# Side-chain variants of a minibinder against a YdhG-like protein

The binding site on the YdhG-like domain-containing protein from Bacteroidota posed a mixed chemical problem. Its strands displayed methionines and aromatic rings, while the adjoining loops presented arginines and exposed backbone. A helical minibinder of 65 residues had to accommodate all of these on one face.

Target sequence: MKTLADHYLSLQEPHKSCLLALRDIILSLDPDITHELKYGMPFFCYKGKMFCYLWIHKSYDQPYIGIVEGKHLTHPLLITEKRARMKIMLLDSDQDLPLSLIKDILYQAIQLYKDGTIAIPNKKSK

Starting binder sequence: GFNSVEEIVSHYIKELVRLWRKNGGRLTPEDKRRIKREVRYYAKSKSDYEFAIEMLMEYVDRFLN

In silico complex, binder last:
Amino acid sequence: MKTLADHYLSLQEPHKSCLLALRDIILSLDPDITHELKYGMPFFCYKGKMFCYLWIHKSYDQPYIGIVEGKHLTHPLLITEKRARMKIMLLDSDQDLPLSLIKDILYQAIQLYKDGTIAIPNKKSK
Amino acid sequence: GFNSVEEIVSHYIKELVRLWRKNGGRLTPEDKRRIKREVRYYAKSKSDYEFAIEMLMEYVDRFLN
């Protein structure tokens, strides 16, 4: 059985340290953020609804933050590629993280859920 | 049918792994097209379709490429 801890322990440098730092940044943004492995990928949820995930871009060999509702955001660092709903922000494992920029983008993403642009369903489901 | 887009993603991940193994560690363009058509049929909205396809492609890129 693979856990979130197992996932992060299996990562190789230089990506491992970058992704661990990103995890900590994301978890620090709001007390209602939870973290779980979904589809083999480390997802973050705001009040139970998926809002972002961490991955490694195959072609660029760079970590990235995937923004689930990216179509609702416009920012020069958010790229679409072949996606219609999600956008990604690529990061360089060998450089210091642009912390204030990452937080700004992620706060905008969370705000979509807080202001009702993205509905957060009732946790009771039958 | 499926009760949620998450069930669609989970089901088609299993199907992609099955096809990948059957084809000697690769996915054919025909298999990819068929899966897209099936996801389109089952998705309850364009937004659900987009989510499912994008997650399946991320899975393929990471684990089946």

In the starting design, binder helix 1 lay against target Tyr39 and Met50. Helix 3 ran from the target's Arg83–Met86 loop across the strands to Trp55. Each trial edited the incumbent, meaning the best design up to that point. All structures and outcomes below were predicted by computation, and none was measured.

## Helix 3 along the target's arginine loop

Trial 1 changed binder Glu54 to Asp, and the binder was predicted to attach far more firmly. Both acids hydrogen-bonded to the backbone of target Ala84, Arg85 and Met86, but aspartate did so with one methylene fewer. Target Arg85 also left binder Ser47 and Phe51 and formed a salt bridge with binder Glu50. The shorter side chain probably seated the helix better against the loop. This variant became the incumbent.

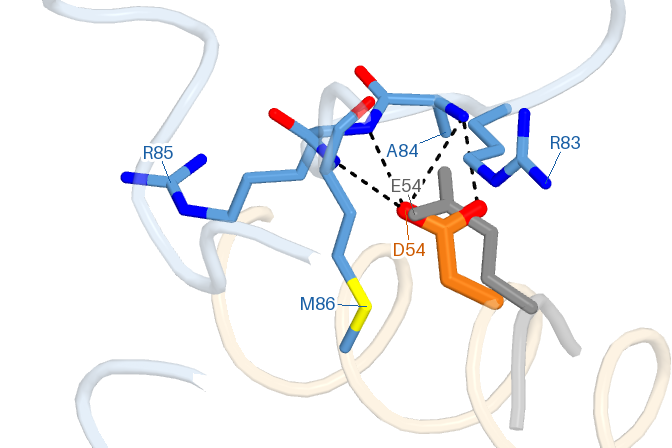
Binder Glu54 to Asp beside target Arg83, Ala84, Arg85 and Met86, with the old side chain gray, the new one orange and target residues blue. Dashes in these pictures mark polar contacts in a single prediction; a bond that most other predictions lack is treated as absent in the text.

Following the edit of binder Glu58 to Asp in trial 2, the modelled complex was less stable. Aspartate kept the salt bridge to target Arg83 and the hydrogen bond to Tyr53, but no longer reached Tyr64. That lost bond may not by itself account for the decline. Glu58 was retained.

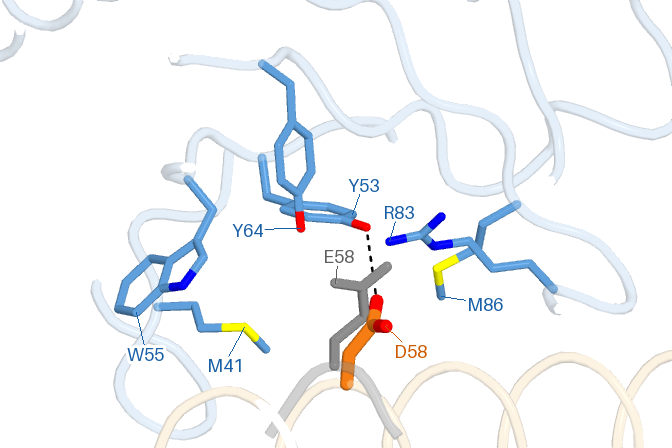
Binder Glu58 to Asp, with target Tyr53, Tyr64 and Arg83.

Trial 3 combined binder Glu6 to Met with Glu50 to Phe, and according to the prediction this variant bound far worse than the incumbent. It could not be placed reliably on the target, so its contacts were unknown. The edits removed the acids that had paired with target Lys38 (Glu6) and with target Lys71 and Arg85 (Glu50), and either loss could have contributed.

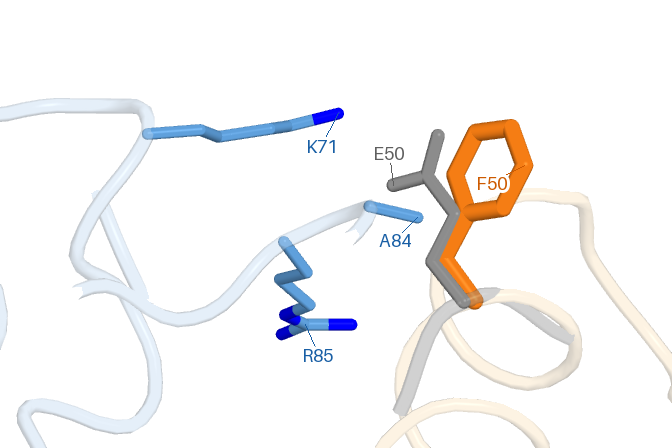
Binder Glu50 to Phe, with target Lys71, Ala84 and Arg85.

In trial 4, binder Asp54 to Glu together with Arg62 to Glu seemed highly unfavorable to predicted binding. Glu62 still lay against target Trp55, and Glu54 still bonded to the loop backbone. Target Arg85, however, gave up its salt bridge with binder Glu50 and returned to Ser47. This reversal of trial 1 implicated the longer acid at position 54, although a cost from Glu62 could not be excluded.

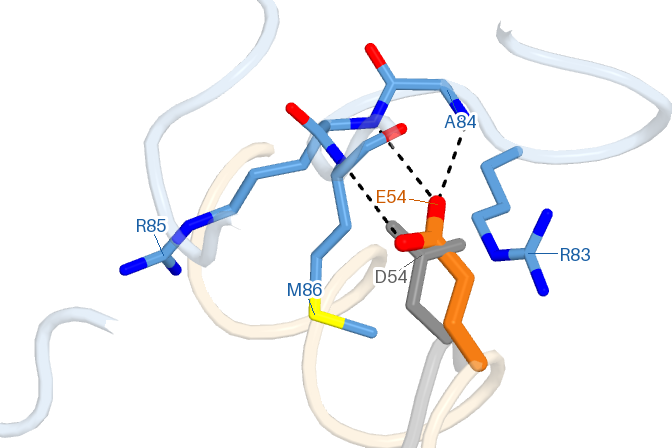
Binder Asp54 to Glu against the target loop from Arg83 to Met86.

Carrying Glu50 to Leu in trial 5, the binder was expected to attach far less firmly. Leucine preserved the packing against target Ala84 and Arg85 but could not form salt bridges with Lys71 and Arg85. As the only edit, it suggested that this basic patch needed a complementary charge as well as surface contact.

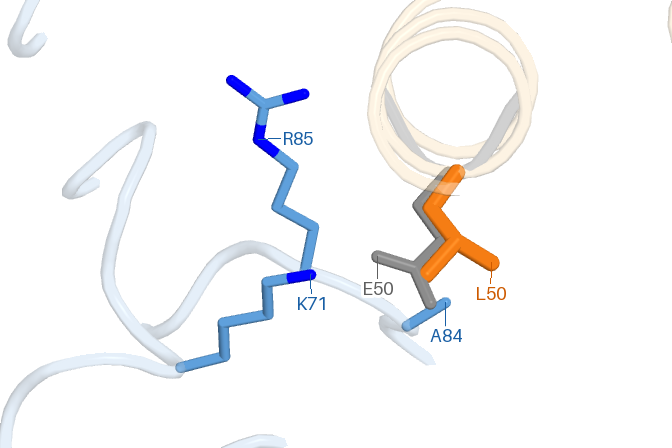
Binder Glu50 to Leu, with target Lys71, Ala84 and Arg85.

After binder Ser47 to Asn and Glu50 to Asp in trial 6, the computed complex was less stable. Asn47 made a backbone hydrogen bond with target Arg85, which serine had only grazed. Asp50 kept its charge but touched only target Ala84, and the salt bridges were lost. Reach therefore appeared to matter at position 50, though the edits were not tested separately.

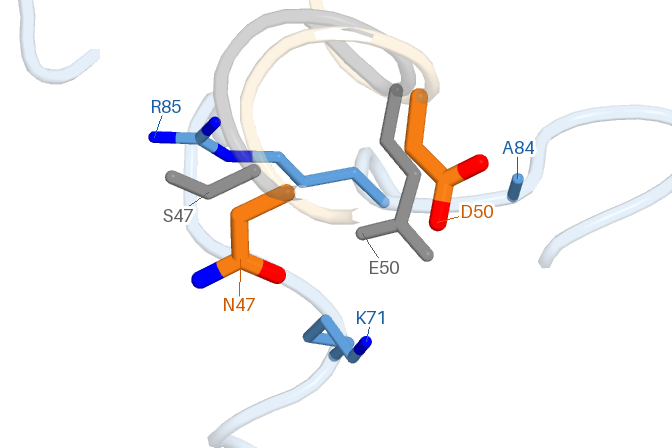
Binder Ser47 to Asn and Glu50 to Asp, with target Lys71, Ala84 and Arg85.

## Helices 1 and 3 across the aromatic surface and loops

Trial 7 paired binder Glu6 to Ser with Glu58 to Thr, and the variant was predicted to bind about as well as the incumbent. Position 6 exchanged its salt bridge with target Lys38 and its packing on Met50 for a hydrogen bond to Tyr39. Position 58 lost its polar links to target Tyr53, Tyr64 and Arg83 and rested on Met41 instead. Either the old contacts were dispensable or the new ones compensated. The incumbent stayed in place.

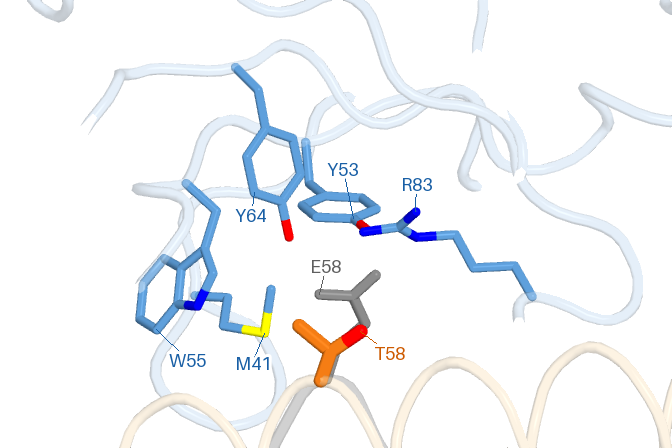
Binder Glu58 to Thr, with target Met41, Tyr53, Tyr64 and Arg83.

Placed in the incumbent in trial 8, Ser47 to Glu and Phe63 to His appeared unfavorable to modelled binding. Glu47 leaned on target Arg85 without forming a salt bridge. Phe63 had covered target Gly40 and Trp55, whereas the smaller, more polar histidine scarcely reached Trp55. Poorer aromatic packing was a plausible cause, but the pairing left this unproven.

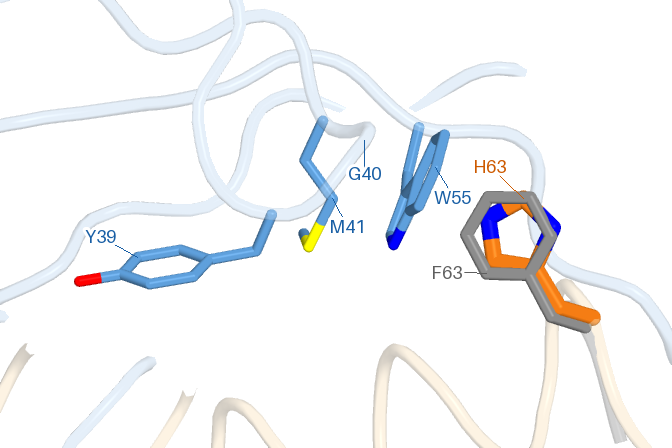
Binder Phe63 to His, with target Tyr39, Gly40, Met41 and Trp55.

With Glu6 to Gln and Asp54 to Ser in trial 9, the binder was predicted to hold the target far less firmly. No dependable bound arrangement emerged. Glutamine lacked the charge that had paired with target Lys38, and serine lacked the carboxylate that had gripped the loop backbone, but their shares of the loss were unresolved.

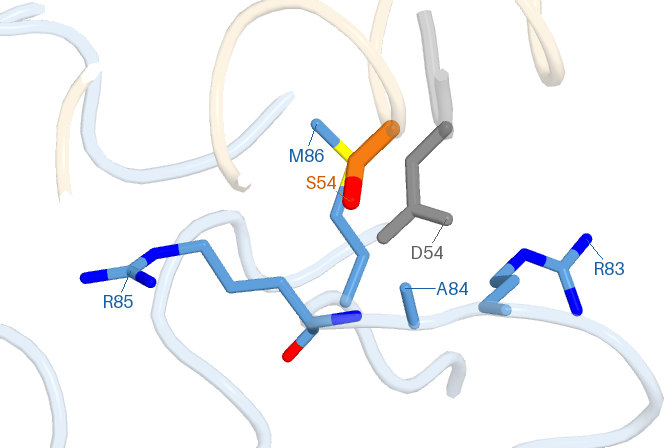
Binder Asp54 to Ser against the target loop from Arg83 to Met86.

Following binder Ile13 to Gln and Glu58 to Asp in trial 10, the predicted complex was far less stable. Gln13 stayed against target Tyr39 and added a hydrogen bond to its backbone, while Asp58 this time reached target Tyr53, Tyr64 and Arg83. The contacts thus offered little explanation. Since Asp58 alone had cost less, replacing the hydrophobic isoleucine probably added to the penalty.

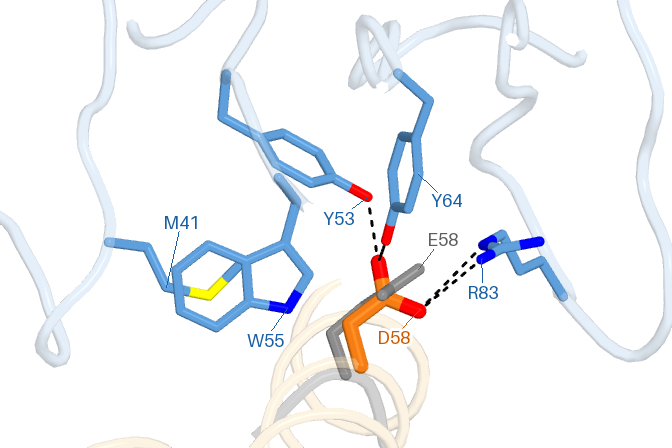
Binder Glu58 to Asp, with target Tyr53, Trp55, Tyr64 and Arg83.

## The patch around target Lys71 and Arg85

Trial 11 changed binder Glu50 to Ile, and by the prediction this variant bound far worse than the incumbent. Its position on the target was too uncertain to assign contacts. Like leucine, isoleucine offered no charge to target Lys71 and Arg85, which was the likely reason.

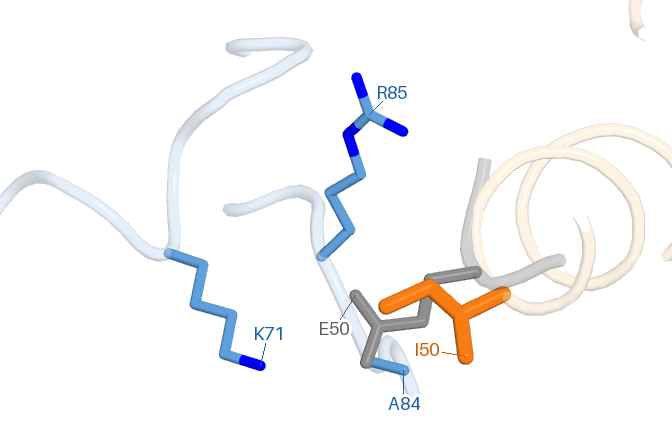
Binder Glu50 to Ile, with target Lys71, Ala84 and Arg85.

In trial 12, binder Glu50 to Ile combined with Arg62 to Leu seemed strongly unfavorable to computed binding. Ile50 sat against target Ala84 and Arg85 without salt bridges. Leu62 kept the contact with target Trp55 and extended to Met41, while binder Phe51 lost touch with target Met86. The added nonpolar contact apparently could not make up for the missing acid.

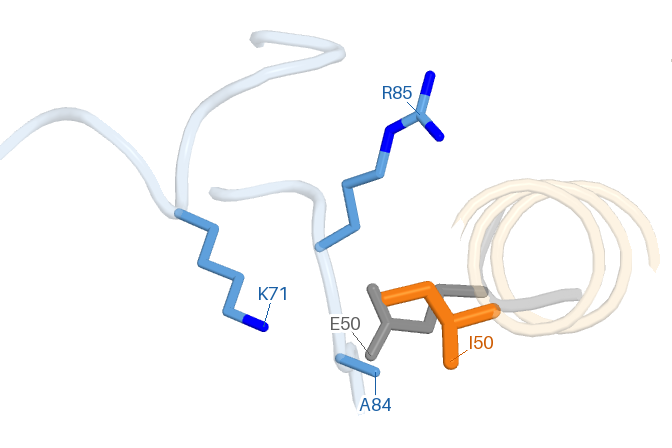
Binder Glu50 to Ile, shown beside target Lys71, Ala84 and Arg85.

Carrying Glu50 to Lys and Asp54 to Glu in trial 13, the binder was expected to attach much less firmly. The prediction gave no trustworthy placement. Lysine would have brought a positive charge toward target Lys71 and Arg85, and Glu54 undid the edit of trial 1, so both may have contributed. The incumbent still differed from the start only by Asp54.

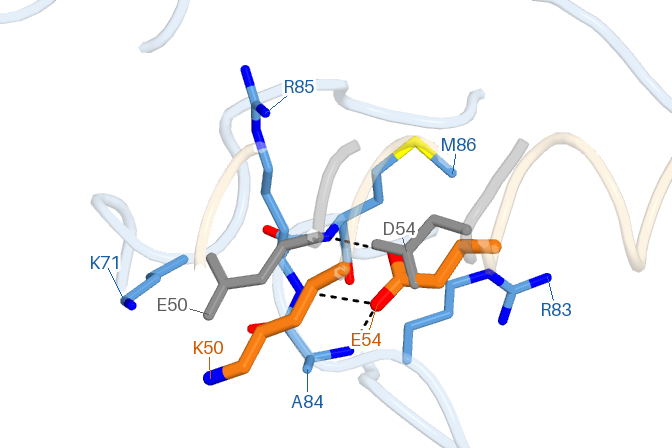
Binder Glu50 to Lys and Asp54 to Glu, with target Lys71 and the Arg83–Met86 loop.

## The methionine-rich surface and target Trp55

Following binder Phe51 to Leu and Met55 to Leu in trial 14, the modelled complex was more stable. Leu51 kept contact with target Val68 and Met86 but left Met50. Leu55 kept target Phe43 and Met86 but left Tyr39 and Met41. The reduced contact did not explain the gain, although compact leucines may have fitted more comfortably around target Met86. Neither edit could be credited alone, and both entered the incumbent.

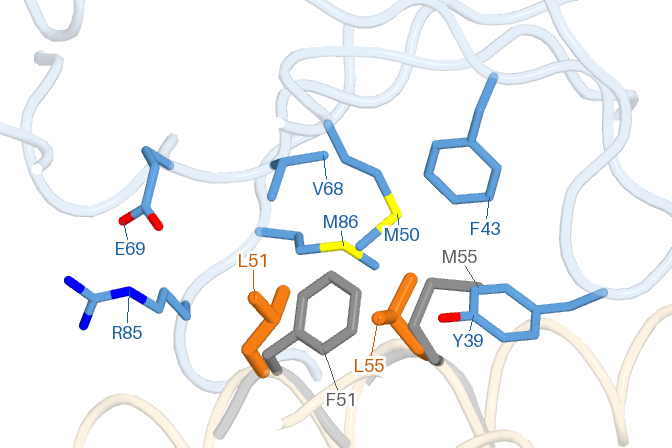
Binder Phe51 to Leu and Met55 to Leu, with target Tyr39, Phe43, Met50, Val68 and Met86.

Trial 15 combined binder Val9 to Leu with Glu58 to Trp, and the variant was predicted to bind worse than the new incumbent. Leu9 touched target Tyr39 as valine had. Trp58 spread over target Met41, Pro42, Phe43, Tyr53 and Trp55 but gave up the glutamate's polar bonds, and binder Phe63 lost contact with target Trp55. Since a threonine variant had tolerated losing those bonds, crowding by the large ring was a possible cause. Neither edit was kept.

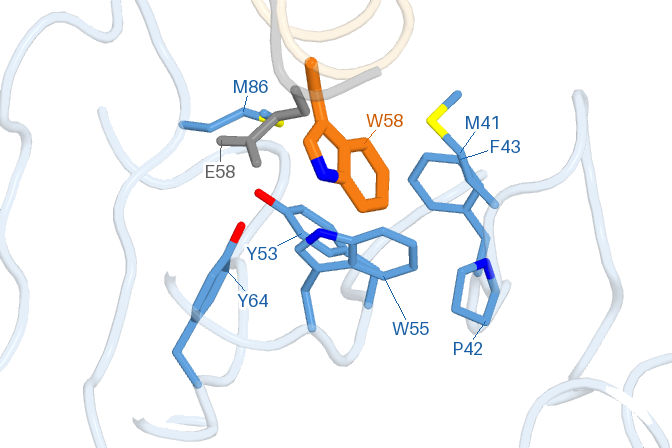
Binder Glu58 to Trp, with target Met41, Pro42, Phe43, Tyr53 and Trp55.

Introduced into the incumbent in trial 16, Ser47 to Ala and Arg62 to Asn appeared favorable to predicted binding. Alanine, like serine, only brushed target Arg85. Asn62 kept the packing against target Trp55 and added a hydrogen bond to it, and binder Phe63 gained contact with target Met41. A short amide can accept a hydrogen bond from an indole NH, while alanine generally stabilizes helices, so either edit could have helped. Both were carried forward.

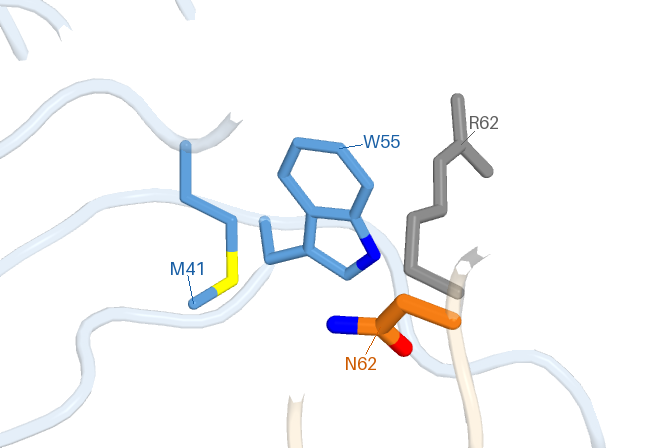
Binder Arg62 to Asn, with target Met41 and Trp55.

## The interface as a whole

The variant from trial 16 ranked best overall and was predicted to bind far better than the start, with a confidently modelled interface. It carried Ser47 to Ala, Phe51 to Leu, Glu54 to Asp, Met55 to Leu and Arg62 to Asn.

Final binder sequence: GFNSVEEIVSHYIKELVRLWRKNGGRLTPEDKRRIKREVRYYAKSKADYELAIDLLMEYVDNFLN

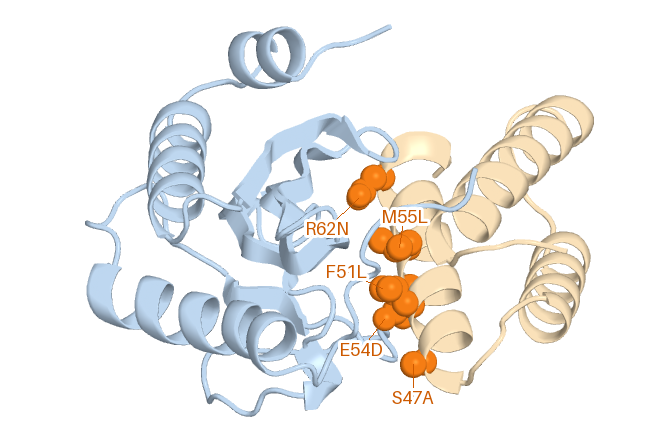
The final complex, with the target pale blue, the binder pale orange and side chains that differ from the start as orange spheres.

Above all, the predictions favored two acids of different lengths on binder helix 3: a short aspartate at 54 for the backbone of target Ala84 to Met86, and a longer glutamate at 50 for target Lys71 and Arg85. Beside them, they favored leucines at binder positions 51 and 55 around target Met86, and Asn62 against target Trp55 together with binder Ala47, each supported only as a pair. The best design also kept nonpolar Val9 and Ile13 on target Tyr39, and Phe63 on target Trp55. Binder Glu6 and Glu58 were more negotiable, since serine and threonine together served about equally well.

The predictions argued against nonpolar residues at binder position 50, glutamate at 54 and aspartate at 58. On the weaker evidence of combined edits, they also disfavored lysine or aspartate at 50, serine at 54, tryptophan at 58, and more polar side chains at 13 and 63.